Reading side-chain swaps in a minibinder for a PET hydrolase-like protein

The target is a bacterial PET hydrolase/cutinase-like domain-containing protein: MNAAFKLTALAVGLMLSANALASNPTPPPPPPPTGGGDSGFPAVSSFDRSGPFSTTSGREGPDCTIYRPRTLGENNRRHPIIIWGNGTGASPSGYGSLLDHWASHGFVVAAANTSDAGSGQEMLACLDYLVQQNGRSTGTYADKLNVNRVGSSGHSQGGGGSIMAGQDSRITVTAPFQPYVLGLGHDSSSQRNQNGPMFLMTGSSDTLAGPRLNGRPVFRNANVPVFWGNLQGAGHFEPASNGGDYRGPSTAWYRFHLMNDGNAESLFYGSNCGLCNDRDWEVQRKGIN

The starting binder is: MQKMIDNLEDFIQTAYDFFKANAKKDPESKKKAKDIKKLKKLFKKVKKDPDSTVEDYMSIFVGVLMMVKDHPKIAKEKAIKVWKELLK

Computed backbone of the complex, before any changes:
């Protein structure tokens, strides 16, 4: 048993929030902006750097924390939604830089506060709240959300929860971060009952949500297009805080699918996709060319 | 390696028996017993698979550990035995 495994086993007993402070090389530069995607969202030159929106966050709804642009609806924008599930024992603040990062790009991010997000039900309750708020005649969210553009993400147990939530027909795209799917509220049948394409992120050094028993079955079972990126050297806590090297690619994924940002397309699509040629990523694709 | 596998099997069985015994009067225990039963089946497959790794056993261990996190007697007595073998 090697020293790296012994360090990982010790960490399981503590269930610590490790900061993902790794300064891995950035992904290849995105193509030059050709526009801001759907509904006039500003173009960005980088997916791993902050977007152009100032942000705010706070608790609201049925035990949710919302990360969002401070001002909603400028230039008649309707903001897409991302729902988020935490890893076991974690809260949204353990991912605060990642969630704020998505908000800086124009997304309204609803994180379920529960530390037991594996069923996806608390995440969907946060979506229900936002849909209701969008439908009001007045208020912060009134007529300012694109409720037809909703992503589902989460880490570990919450990654399994994001797949569970993906069975809801309102979820049009998913991006599970190192999903744990061997129980904790997750039903493996959900993997065959998805509604939109999936960016499945795993880590080659993840000994807690190991890809062989977690990500690989999800990839095989999914009834939708899947981009499976296995990040070389990434341990279980890479997604913590700022999302590590998942931050850029996951932002690109959501900008492409939720904002029609064409500058993100070549990272995932085509015979020479950007992540396919990135040494840090082992890529497999199903229904994505 | 074999001693860790044996301790993990004992841990899985102990957790299963606990939640099974409470399943009639506690719906949450019933759900956990079903989940652990699935993990028992997976554990048997992992034991038979020559390509299995310590990481596969760790993923199963984490699942059971999280289900018993509010039951410290089970975690203290059985999970620690698995931990000790993983640290060697």
């Amino acid at each position: 048993m090697n020293a790296a495994f012994k360090l990982t086993a010790l960490a399981v007993g503590l269930m610590l929030s490790a900061n993902a402070l790794a300064s891995n090389p950035t992904p290849p530069p995105p193509p030059p902006p050709t526009g801001g995607g759907d509904s006039g969202f500003p173009a960005v030159s980088s997916f791993d750097r902050s977007g152009p929106f100032s942000t705010t966050s706070g608790r609201e709804g049925p035990d949710c924390t919302i990360y969002r642009p401070r001002t909603l609806g400028e230039n008649n924008r309707r903001h897409p939604i991302i729902i988020w599930g935490n890893g076991t024992g974690a809260s949204p603040s353990g991912y605060g830089s990642l969630l704020d990062h998505w908000a800086s790009h124009g997304f309204v991010v609803a994180a379920a506060n529960t530390s037991d997000a594996g069923s996806g039900q608390e995440m969907l309750a946060c979506l229900d709240y936002l849909v209701q708020q969008n439908g009001r005649s007045t208020g912060t969210y009134a007529d300012k959300l694109n409720v037809n553009r909703v992503g589902s993400s989460g880490h570990s147990q919450g990654g399994g929860g994001s797949i569970m939530a993906g069975q809801d027909s309102r979820i049009t795209v998913t991006a599970p971060f190192q999903p744990y799917v061997l129980g904790l509220g997750h039903d493996s049948s959900s993997q065959r009952n998805q509604n939109g394409p999936m960016f499945l992120m795993t880590g080659s050094s993840d000994t807690l949500a190991g890809p062989r028993l977690n990500g690989r079955p999800v990839f095989r079972n999914a009834n939708v297009p899947v981009f499976w990126g296995n990040l070389q050297g990434a341990g279980h806590f890479e997604p913590a805080s700022n999302g590590g090297d998942y931050r850029g690619p996951s932002t690109a994924w959501y900008r492409f699918h939720l904002m029609n940002d064409g500058n993100a397309e070549s990272l995932f699509y085509g015979s020479n996709c950007g992540l396919c040629n990135d040494r840090d990523w082992e890529v497999q694709r199903k229904g994505i060319n | 390696m074999q001693k860790m596998i044996d301790n993990l099997e004992d841990f899985i069985q102990t957790a299963y028996d606990f939640f099974k015994a409470n399943a009639k009067k506690d719906p949450e225990s019933k759900k956990k017993a079903k989940d652990i039963k699935k993990l028992k089946k997976l554990f048997k497959k992992v034991k038979k698979d020559p390509d299995s790794t310590v990481e596969d056993y760790m993923s199963i261990f984490v699942g059971v550990l999280m289900m018993v996190k509010d039951h410290p007697k089970i975690a203290k007595e059985k999970a620690i035995k698995v931990w000790k073998e993983l640290l060697k």

Every structure and binding outcome here is computed, not measured.

Q: What would you expect the binder swaps D56Y+M67A+K69R to do to binding, if anything?

A: Probably weaken it greatly, so the starting design remains the parent, the best so far. There, D56 in helix 3 forms a salt bridge with target R212, M67 rests against target L184, and loop residue K69 pairs with target D116. Tyrosine removes a charge and alanine shrinks a greasy contact, but the mutant cannot be placed reliably, and no single swap can be blamed.

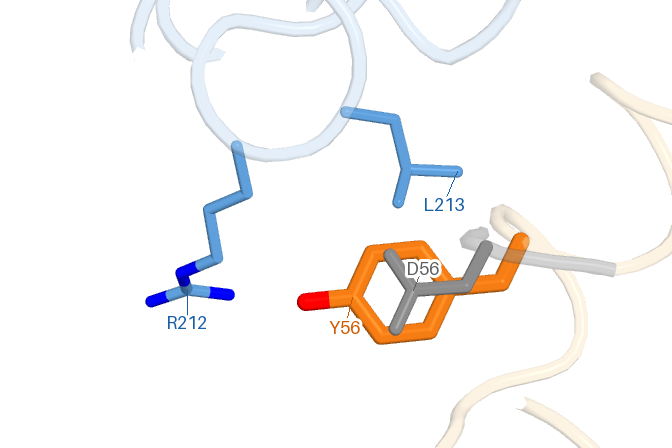
D56Y beside target R212 and L213, with the old side chain gray, the new one orange and target residues blue. Each close-up shows one of several predicted models, with close polar atoms joined by dashes; the discussion ignores those that don't recur across predictions.

Q: Does G63A improve binding, or is it a liability?

A: It's a predicted liability, and the parent stays. The backbone of G63, in helix 3, hydrogen-bonds to target Y180. The mutant's pose is uncertain, suggesting that this close approach leaves no room even for a methyl group.

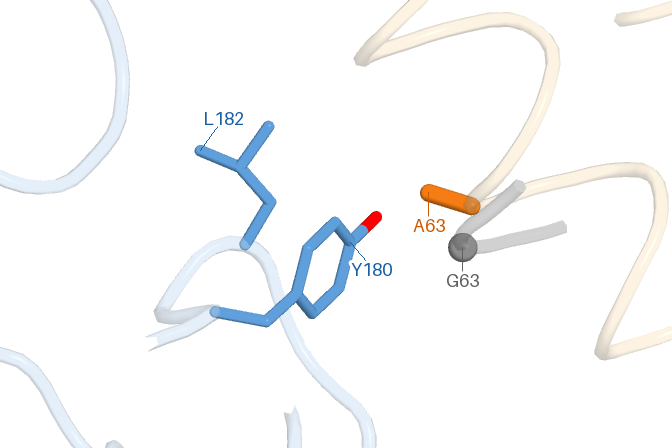
G63A with target Y180 and L182.

Q: Does V54F raise, lower or preserve binding?

A: It roughly preserves predicted binding and is not kept. V54 in helix 3 leans on target F5. Phenylalanine finds no lasting partner and the binder shifts, so that contact seems dispensable.

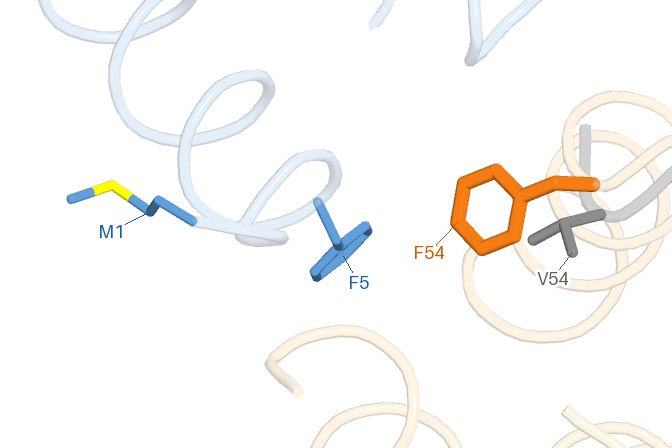
V54F with target M1 and F5.

Q: How would binding shift if the binder took on I60A+V62I+K69R?

A: It would likely weaken, so the parent stands. In helix 3, I60 meets target L213 and V62 meets target V12. Shrinking one and enlarging the other may spoil the fit, or arginine may pair differently with target D116. With no dependable pose, the cause stays open.

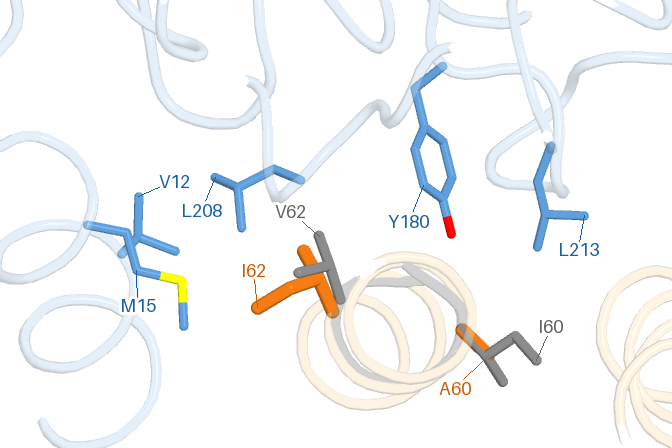
V62I and I60A near target V12, Y180, L208 and L213.

Q: What effect, if any, would you expect from L42V+S52W+S59L?

A: Probably much weaker binding, and the swaps are dropped. L42 in helix 2 lies against target L182 and L213, while loop residue S52 only grazes target R212. S59 in helix 3 hydrogen-bonds to the backbone of target L208 and G210, which a leucine side chain cannot do. That loss is a plausible cause, though no clear pose emerges to support it.

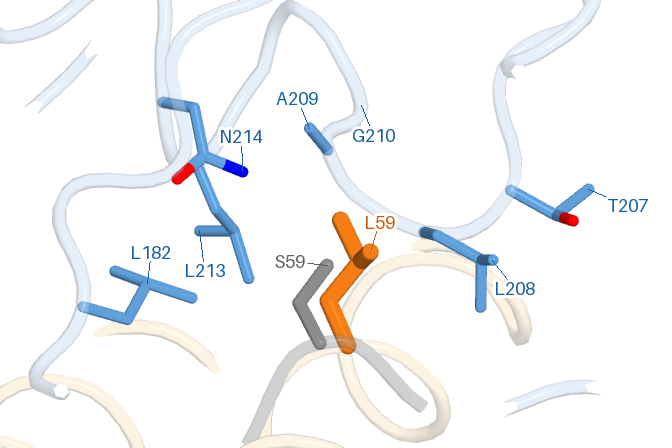
S59L among target L182, L208, G210 and N214.

Q: Is E55F+M58Q+L65S a help or a liability?

A: Neither; it's about neutral in the prediction, and the parent stays. In helix 3, F55 extends the old contact with target T207 to target A4, S205 and D206. Q58 trades methionine's greasy contacts with target A9, V12 and L208 for F5 and a hydrogen bond to T8. S65 loses a faint touch on target V12, and binder D51 gains a backbone hydrogen bond to target R212. Gains and losses may cancel.

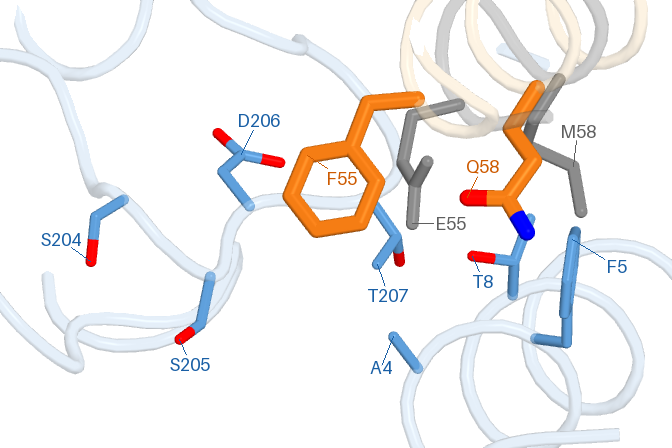
E55F and M58Q with target F5, T8, D206 and T207.

Q: Would D51W+M58Y+K69Y raise, lower or preserve binding?

A: Lower it sharply, by prediction, leaving the parent in place. Loop residue D51 only brushes target R212, M58 nestles against target A9, V12 and L208, and K69 pairs with target D116. The rings may crowd the interface, and tyrosine cannot form that salt bridge, but the pose is too uncertain to say more.

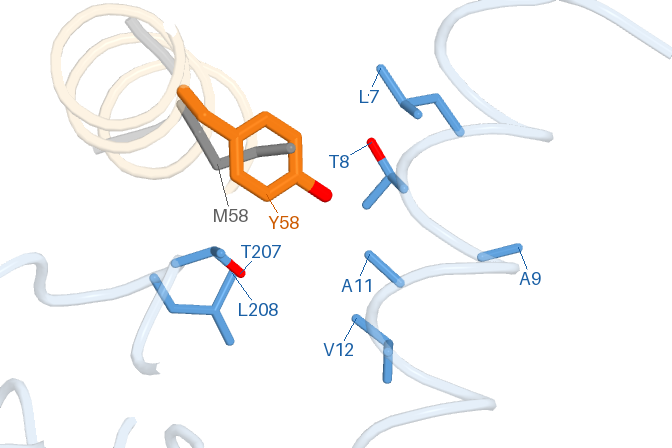
M58Y near target A9, V12 and L208.

Q: How would binding respond to S59N?

A: It would probably strengthen, and this mutant becomes the parent. Residue 59 keeps its backbone hydrogen bond to target Y180. Where serine bonds to the backbone of target L208 and G210, asparagine bonds to that of T207 and G210 and also reaches target N214. Its longer amide, both donor and acceptor, seems to suit this polar niche.

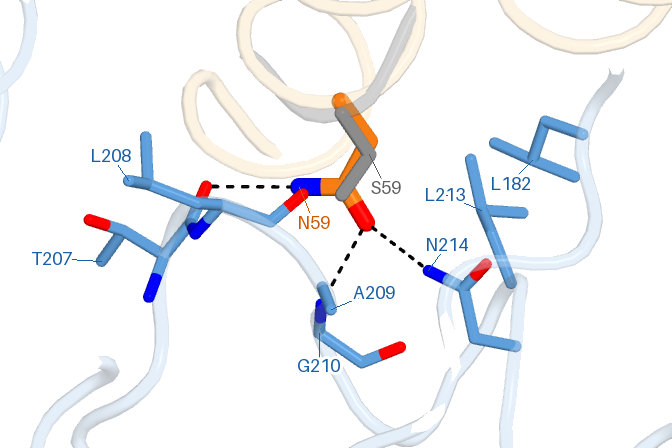
S59N among target T207, L208, G210 and N214.

Q: What would you expect E55W+N59S+K88Y to do?

A: Probably weaken binding substantially, so the parent keeps N59. The binder shifts, and serine loses the hydrogen bonds to target T207 and N214, consistent with asparagine's earlier advantage. W55 touches target T207 just as glutamate does, and the binder's terminal residue 88 makes no steady contact either way, though both swaps could contribute.

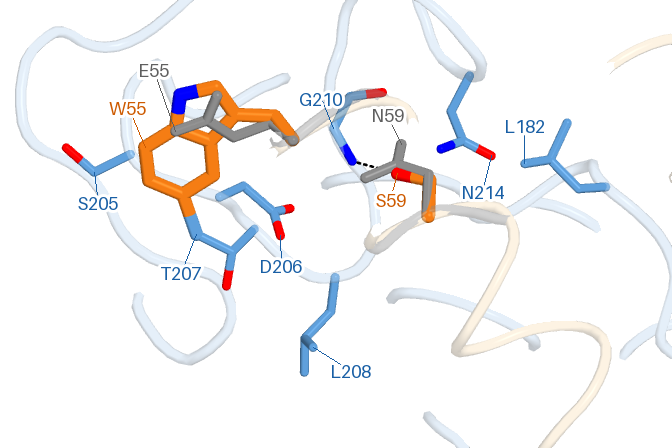
N59S and E55W near target T207, G210 and N214, with the old binder laid onto the new pose.

Q: Does D51E+E55S+D56F improve binding, or is it a liability?

A: It's a large predicted liability and is discarded. E51 keeps its charge, S55 shortens the side chain against target T207, and F56 cannot form the salt bridge to target R212. No trustworthy pose results. Both mutants with a ring at 56 fare badly, hinting that the charge matters, although each carries other swaps.

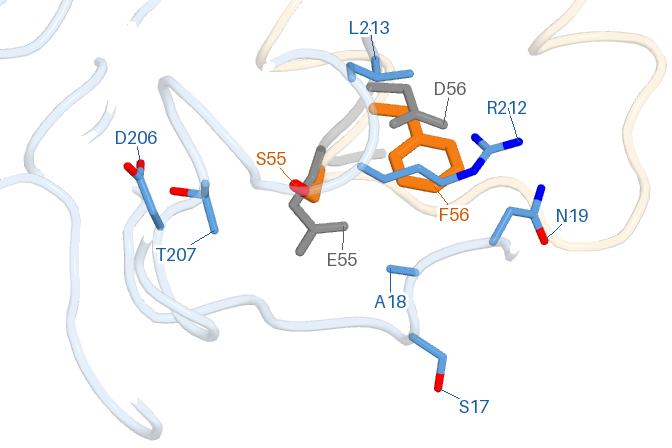
D56F and E55S near target T207, R212 and L213.

Q: Does N59T+K73E+L87K raise, lower or preserve binding?

A: It lowers predicted binding greatly, and the parent holds. T59 still bonds to target Y180 and G210 and touches target L213, but misses T207 and N214. Like serine, it may be too short. Binder positions 73, in a loop, and 87, in helix 4, have no steady contacts before or after, though their altered charges could matter.

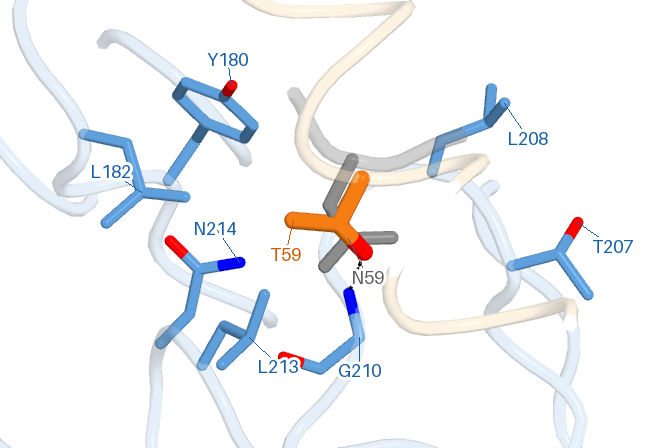
N59T with target Y180, T207, G210, L213 and N214.

Q: How would binding shift if the binder took on D35A?

A: It would probably strengthen, giving a new parent. D35 in helix 2 only skims target G183, L184 and G185, and alanine makes no lasting contact. The binder resettles: its K32 meets target L184, its V62 and M66 meet target Y180, and M66 leaves L184. The gain may come from this repositioning.

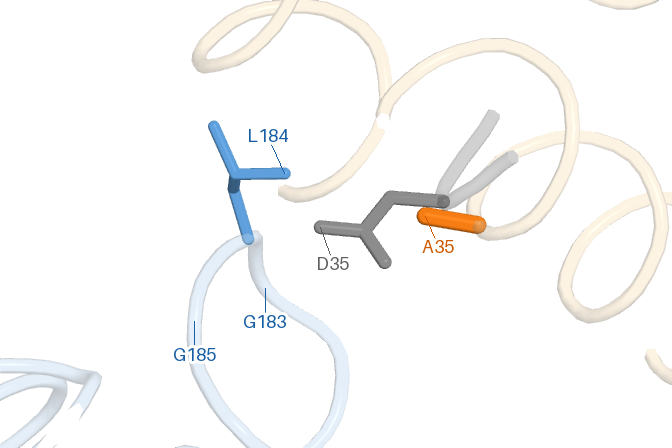
D35A beside target G183, L184 and G185.

Q: What, if anything, would A35D+M66V+M67S do to binding?

A: Probably strengthen it, and all three swaps carry forward. The pose moves again, and the restored D35 now hydrogen-bonds to the backbone of target L184 and G185. In helix 3, V66 keeps target T88 and trades Y180 for L184, while S67 gives up most of methionine's contact with target G183 and L184. The new contacts of binder K32 and V62 disappear. Smaller side chains may let aspartate reach this loop, which would explain its differing fortunes, but no mutant isolates that effect.

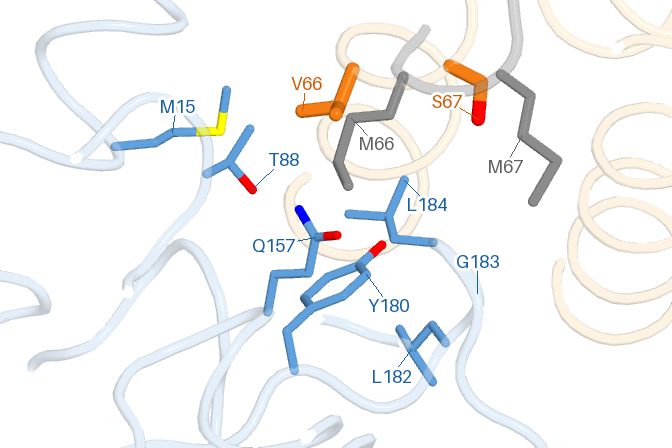
M66V and M67S near target T88, Y180, G183 and L184.

Q: Is M4L+K31Q+A75G an improvement or a liability?

A: It improves predicted binding and becomes the parent. Binder positions 4, in helix 1, and 75, in a loop, make no steady target contact before or after, and Q31 in helix 2 gains only a glancing touch on target G185. The pose shifts, but the contacts do not explain the gain.

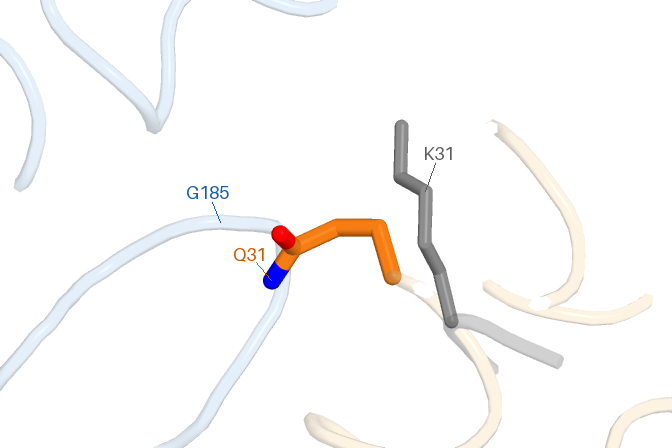
K31Q beside target G185.

The best design carries M4L+K31Q+S59N+M66V+M67S+A75G, has a confidently modelled interface and is predicted to bind far better than the start: MQKLIDNLEDFIQTAYDFFKANAKKDPESKQKAKDIKKLKKLFKKVKKDPDSTVEDYMNIFVGVLVSVKDHPKIGKEKAIKVWKELLK

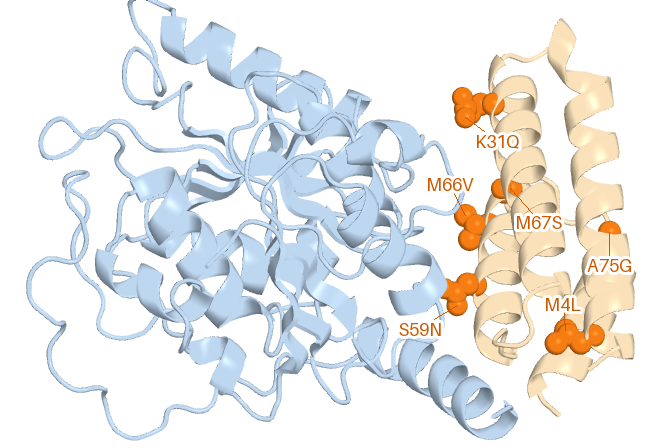
The final complex, with the target pale blue, the binder pale orange and side chains that differ from the start as orange spheres.

For this target, the predictions favor asparagine at binder position 59, bonding to target T207, G210 and N214, and glycine at 63, close against target Y180. They favor keeping binder D49 and D56 opposite target R212, and binder K69 opposite target D116, though none is tested alone. Binder D35 suits the target's L184 and G185 backbone when accompanied by the smaller V66 and S67.

Nonpolar side chains complete the modelled interface: binder L39 and L42 cover target L182, V66 meets target T88 and L184, and V54, M58, W83, L86 and L87 line the target's stretch from F5 to A9. Extra bulk brings no predicted gain at binder 54 or 55. The predictions argue against alanine at 63 and serine at 59 and, less directly, against threonine or leucine at 59 and rings in place of the charges at 56 and 69.